# Changing side chains on a minibinder for MazF

The target is the bacterial protein MazF.

Target sequence: MYRQGDILLIPIPFSDLTSNKKRPVLVLSNDDYNSRTEDILVAAITSNLTAKDYIVMLTNHDLAEGTLKMDSCVRVDKIYTLSQSIVINKFGSVKKHIVEKVKEKLNELI

Starting binder: QISEYKILFANDGAFYFLYREIDENGNPVYILIRVPDDEDEGDAEEIEISKEEFDRLVAELEEIKANQ

In silico complex, binder last:
């Protein structure tokens, strides 16, 4: 079971069968939800920090697990629902304050 | 067998995922996955690397984490 704040590697939704496209994502859905359902809600992570609205910055000190050599961000406006069974693996996690910032930014969007 | 090292890092406009697997013969295989920063810019690339290069990367990443 994956937990809120986990950083996962997933295949990109809707890619064709011959594509090998993958994306790091942040788990948004809470632990109670994730324990009761096959699906989880996630947001995309990117290192492209320019020209984007609705992002939350990630620096190395924002990670509870894992390492960032360069700053990245969570794209709050790029959200997927996906099955936990398609997750390739977990590679890290963020500290709680990042999850709270994502919630705040998402409230601005919706 | 399950990978014992699972590390995310960002570098040079891509995300890298570093891990170790055990092959069907019980030998370690060291894997680096390069994921382009923009999903439209290409496929993920899986690269088998030497143990020496794996150990060097792990040491570098642990040093960065220790110095934060």

All structures and shifts in binding described here are computed predictions, not laboratory observations.

## L to M at position 18, K to F at position 65

The binder's L18 grazes MazF's F91, while K65, on the binder's helix, hydrogen-bonds to the backbone of target L63 and G66. What do methionine and phenylalanine do here?

Predicted binding holds level, and the starting design remains the baseline. F65 rests against target N60, T67 and K69, but the binder's E60 loses its salt bridge to K69, possibly offsetting the new packing.

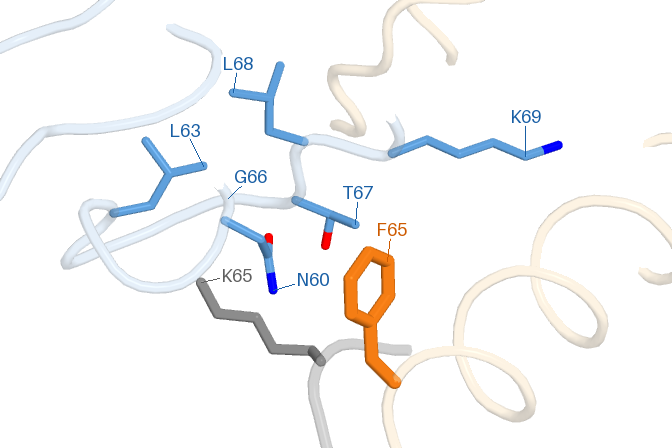
K to F at position 65, with the old side chain gray, the new one orange, and target residues including N60, T67 and K69 blue. The close-ups each come from a single predicted structure, whose polar contacts are dashed; the text follows the consensus of the predictions, so the two can differ.

## D to I at position 12, F to L at position 17, V to W at position 35

The binder's loop residue D12 brushes target M70. On its strands, F17 meets target L9, P24 and F91, and V35 meets K22. How does replacing all three fare?

The predicted loss is large, and the candidate has no reliable placement. Leucine may underfill the ring's space, or tryptophan may crowd its neighbors, but the effects cannot be separated.

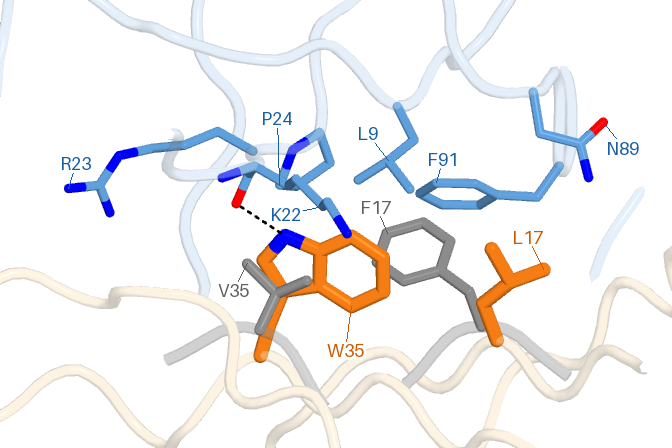
V to W at position 35 and F to L at position 17, near target L9, K22, P24 and F91.

## I to F at position 7, N to Q at position 11

On the binder's first strand, I7 scarcely reaches target F91, and N11 skims K69 and M70. Do larger side chains matter?

The prediction is essentially unchanged, and so the baseline stays. Q11 hydrogen-bonds to target K69, while F7 remains peripheral. The new bond may only replace one with water.

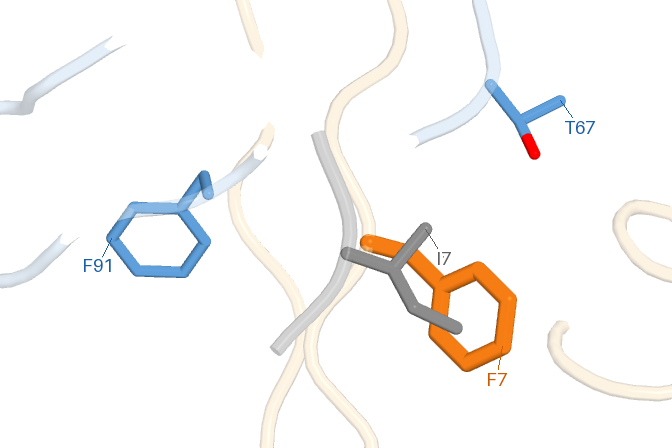
I to F at position 7, beside target T67 and F91.

## E to A at position 60

The binder's helix residue E60 forms a salt bridge with target K69. What happens with alanine?

A predicted loss follows, with an uncertain binding position. Alanine cannot pair with lysine's positive charge, which suggests the bridge is useful.

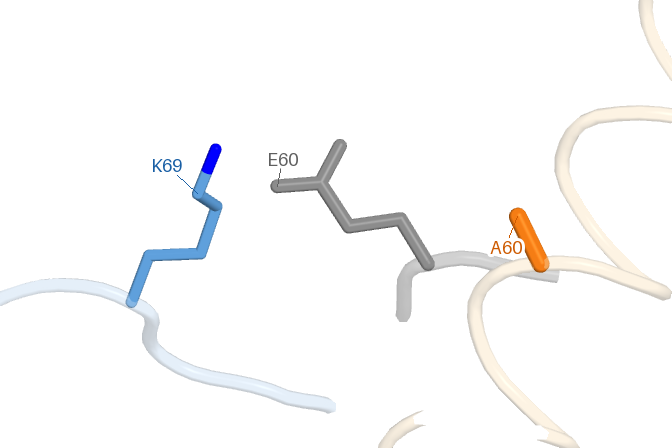
E to A at position 60, overlaid on the baseline's pose near target K69.

## K to W at position 6

The binder's K6, on the first strand, hydrogen-bonds to target N89 and lies against F91. How does tryptophan compare?

It makes little predicted difference and is not kept. W6 only grazes target T67 and F91, so lysine's contacts appear dispensable.

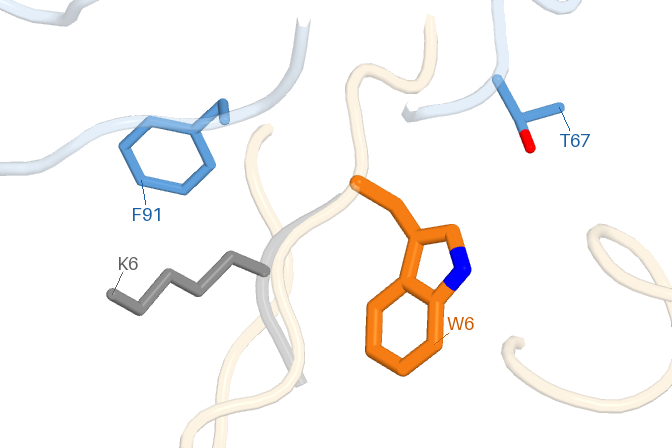
K to W at position 6 near target T67 and F91, with the old binder overlaid on the new pose.

## I to P at position 7, F to K at position 15, I to T at position 64

The binder's I7 makes little contact, but F15, on its second strand, nestles among target P24, I45, T46, S47 and S72. Its helix residue I64 meets T67 and K69. What follows when all three change?

This candidate suffers a large predicted loss and cannot be placed with confidence. Proline could distort the strand, lysine could bury a charge, and threonine offers less nonpolar surface. Any might contribute.

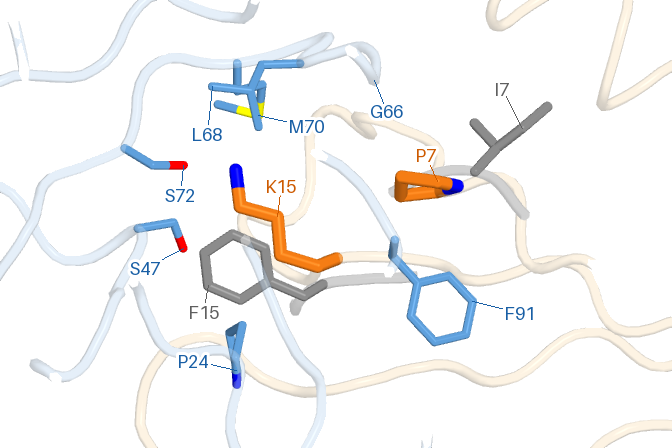
F to K at position 15 and I to P at position 7, overlaid on the baseline's pose near target P24, S47, S72 and F91.

## L to M at position 8

On the first strand, binder L8 touches target I7 and shares a backbone hydrogen bond with T67. What does an unbranched side chain do?

It brings a predicted gain and sets a new baseline. M8 reaches both I7 and L68 of MazF, probably because flexible methionine fits this hydrophobic patch more closely.

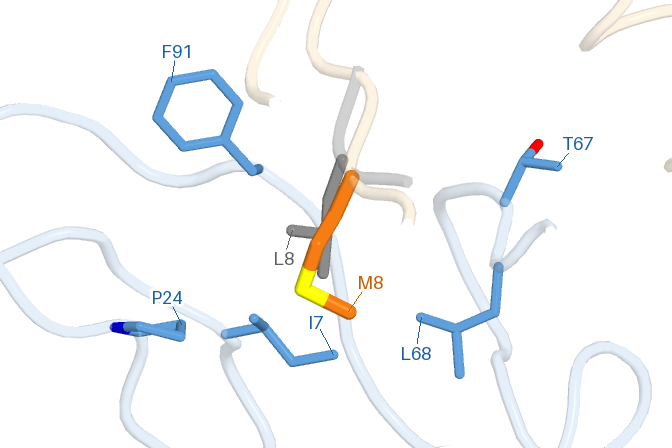
L to M at position 8, among target I7, T67, L68 and F91.

## I to T at position 7

The binder's I7 still only brushes target F91. Does a small polar residue make a difference?

Yes, a loss is predicted. T7 lightly contacts target G66, T67 and F91, while neighboring M8 trades target L68 for F91. That shift may be the cost.

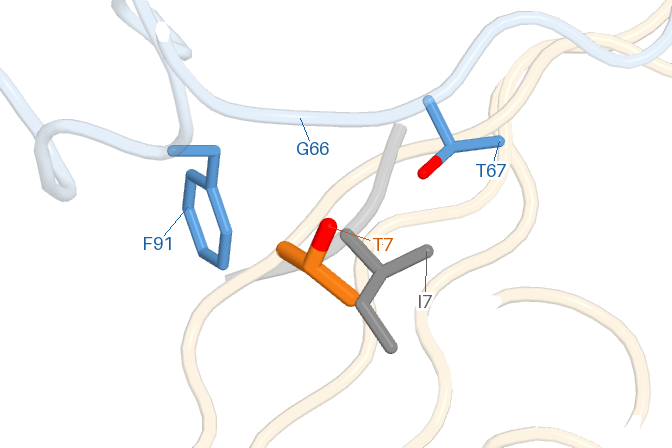
I to T at position 7, near target G66, T67 and F91.

## F to L at position 17, V to P at position 35, E to D at position 60

The binder's F17 covers target L9, P24 and F91, its V35 meets K22, and its E60 pairs with K69. How do these replacements fare together?

The result is a large predicted loss, with no dependable pose. A missing ring, a proline within a strand and a shorter acid are all plausible causes.

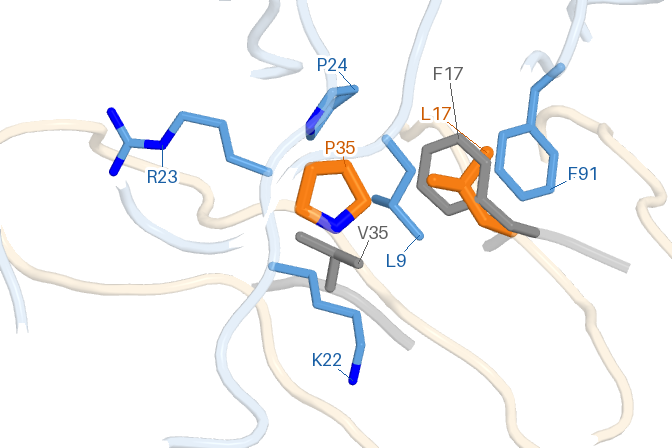
F to L at position 17 and V to P at position 35, beside target L9, K22, P24 and F91.

## L to Y at position 61

The binder's L61 leans from the helix onto target T67. What does tyrosine bring?

Binding shows a predicted loss. Y61 touches target G66 as well as T67, but binder M8 slips off target L68. The bulky ring may disturb the nearby fit.

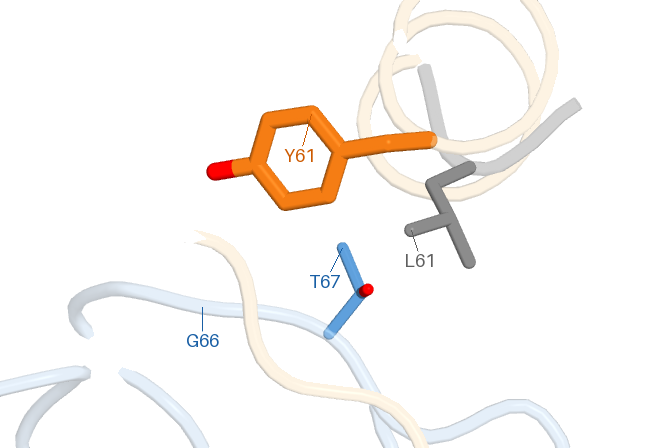
L to Y at position 61, beside target G66 and T67.

## K to R at position 6, A to S at position 10, E to P at position 39

In the baseline's first strand, K6 rests on target K90 and F91, and A10 skims S47, K69, M70 and S72. The binder's loop residue E39 grazes target K21, R23 and Y80. What is the combined effect?

A predicted gain carries all three into the baseline. R6 hydrogen-bonds to target N89 and the K90 backbone. S10 bonds to the backbone of target T67, K69 and M70, while P39 meets I12 and bonds through its backbone to K21. Binder M8 again trades target L68 for F91, now adding a backbone bond. Closer backbone pairing and a stiffer loop may help, though no single change can claim the credit.

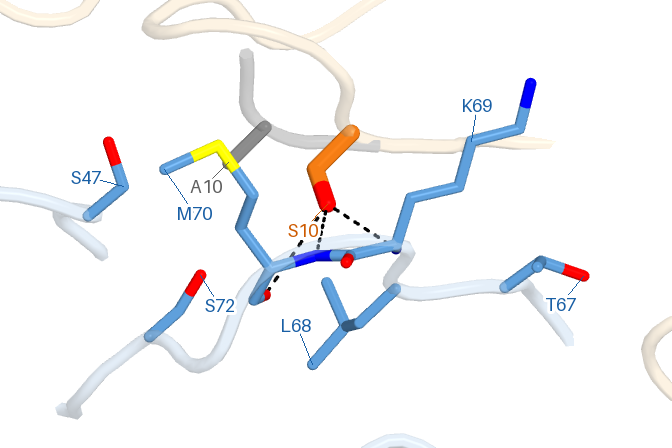
A to S at position 10, alongside target T67, L68, K69 and M70.

## A to Q at position 44, I to N at position 64

The binder's loop residue A44 pairs backbones with target N20 and touches K22, while its I64 sits against T67 and K69. How do two polar amides do?

They produce a large predicted loss. Q44 contacts target K21 and K22 but gives up N20, and N64 hardly reaches K69. Loosening both the loop and the helix is a likely explanation.

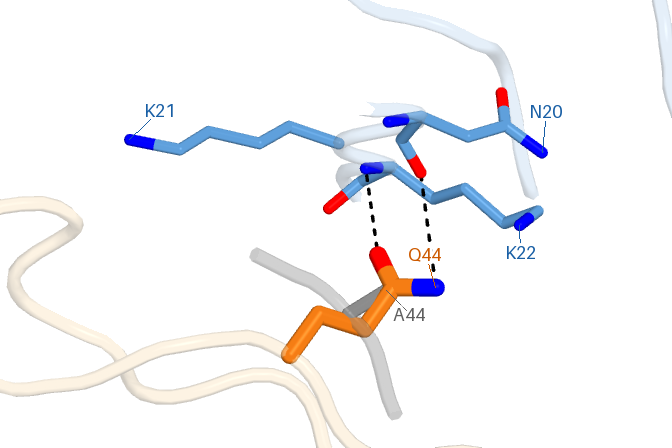
A to Q at position 44, near target N20, K21 and K22.

## E to Q at position 60

Binder E60 still pairs with target K69. What if it keeps its size but becomes neutral?

The prediction is a loss. Q60 holds no lasting contact with MazF. Taken with the alanine candidate, this points to charge as the useful feature.

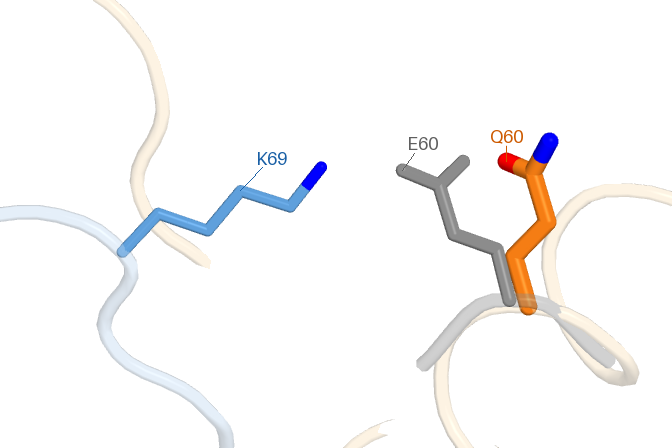
E to Q at position 60, beside target K69.

## I to T at position 7, N to D at position 11

The binder's I7 now lies against target E65 and G66, and its N11 against K69. What comes of changing both?

The pair earns a predicted gain and joins the baseline. D11 forms a salt bridge with target K69, while T7 only brushes G66 and F91. The bridge is a plausible reason, but aspartate is never tried alone.

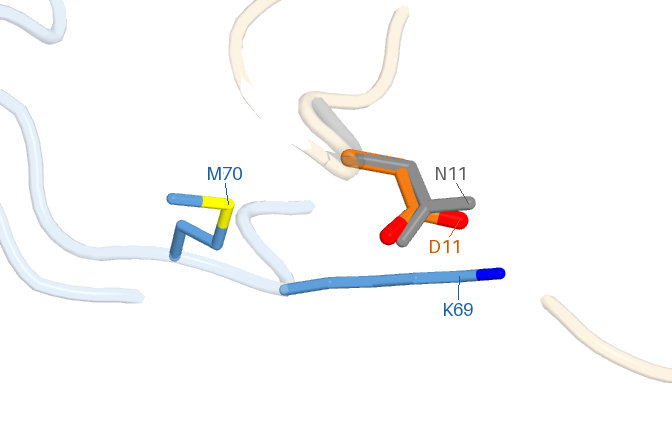
N to D at position 11, near target K69 and M70.

## D to Y at position 11, Q to T at position 68

Binder D11 pairs with target K69, and the terminal Q68 hydrogen-bonds to target N60 and touches H61. How do tyrosine and threonine compare?

Together they give a predicted loss. Y11 still touches target K69, and T68 touches N60, but the salt bridge and hydrogen bond disappear. Either could matter.

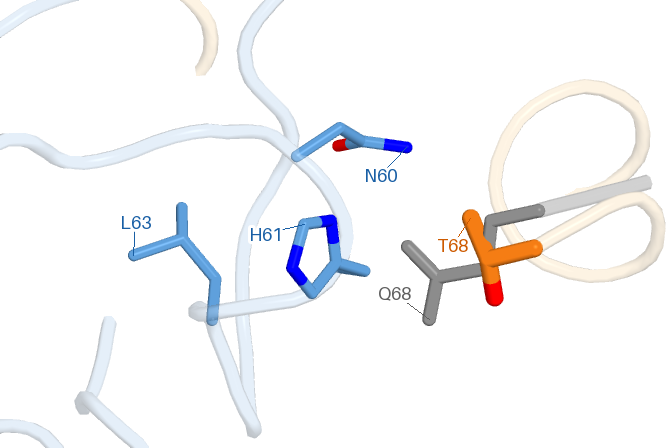
Q to T at position 68, near target N60, H61 and L63.

## Y to S at position 19

On the second strand, binder Y19 rests against target F91. What happens without its ring?

A gain is predicted, and serine enters the baseline. S19 hardly contacts target F91, while binder I33 settles onto target L9 and binder Q68 onto N60. The binder's R6 loses its hydrogen bonds. Less bulk may let the surfaces settle, but the contacts give no clear explanation.

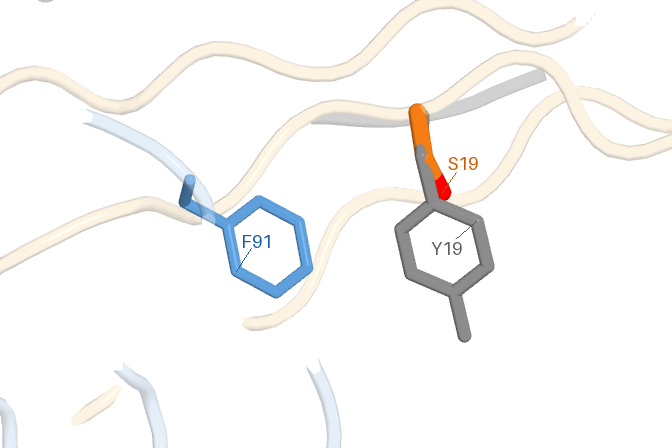
Y to S at position 19, beside target F91.

## What MazF wants from a binder

The best design carries R6, T7, M8, S10, D11, S19 and P39. It shows a large predicted gain over the start, with a confidently modelled interface.

Final binder: QISEYRTMFSDDGAFYFLSREIDENGNPVYILIRVPDDPDEGDAEEIEISKEEFDRLVAELEEIKANQ

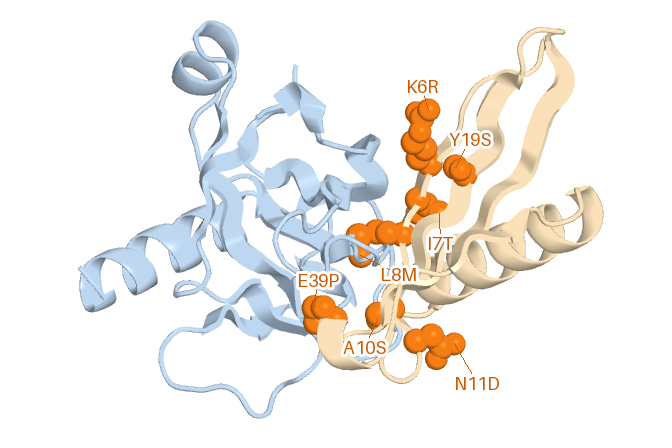
The final complex, with the target pale blue, the binder pale orange, and side chains that differ from the start as orange spheres.

The predictions favor a first strand that hydrogen-bonds to MazF's backbone around T67 to M70, with flexible, hydrophobic M8 and small, polar S10. They also favor acids at binder positions 11 and 60, both paired with target K69.

The binder's aromatic F15 and F17 cover the surface around target P24, and its nonpolar V35, L61 and I64 pack against target K22, T67 and K69. In the binder's loops, D37 bonds to target T46 through N48, and small A44 pairs with N20. Support for most of these comes from contacts or grouped changes, so it is less direct.

The predictions argue against neutralizing binder position 60 or placing tyrosine at 19 or 61. More tentatively, they discourage prolines within strands, removing the rings at 15 and 17, and polar side chains at 64.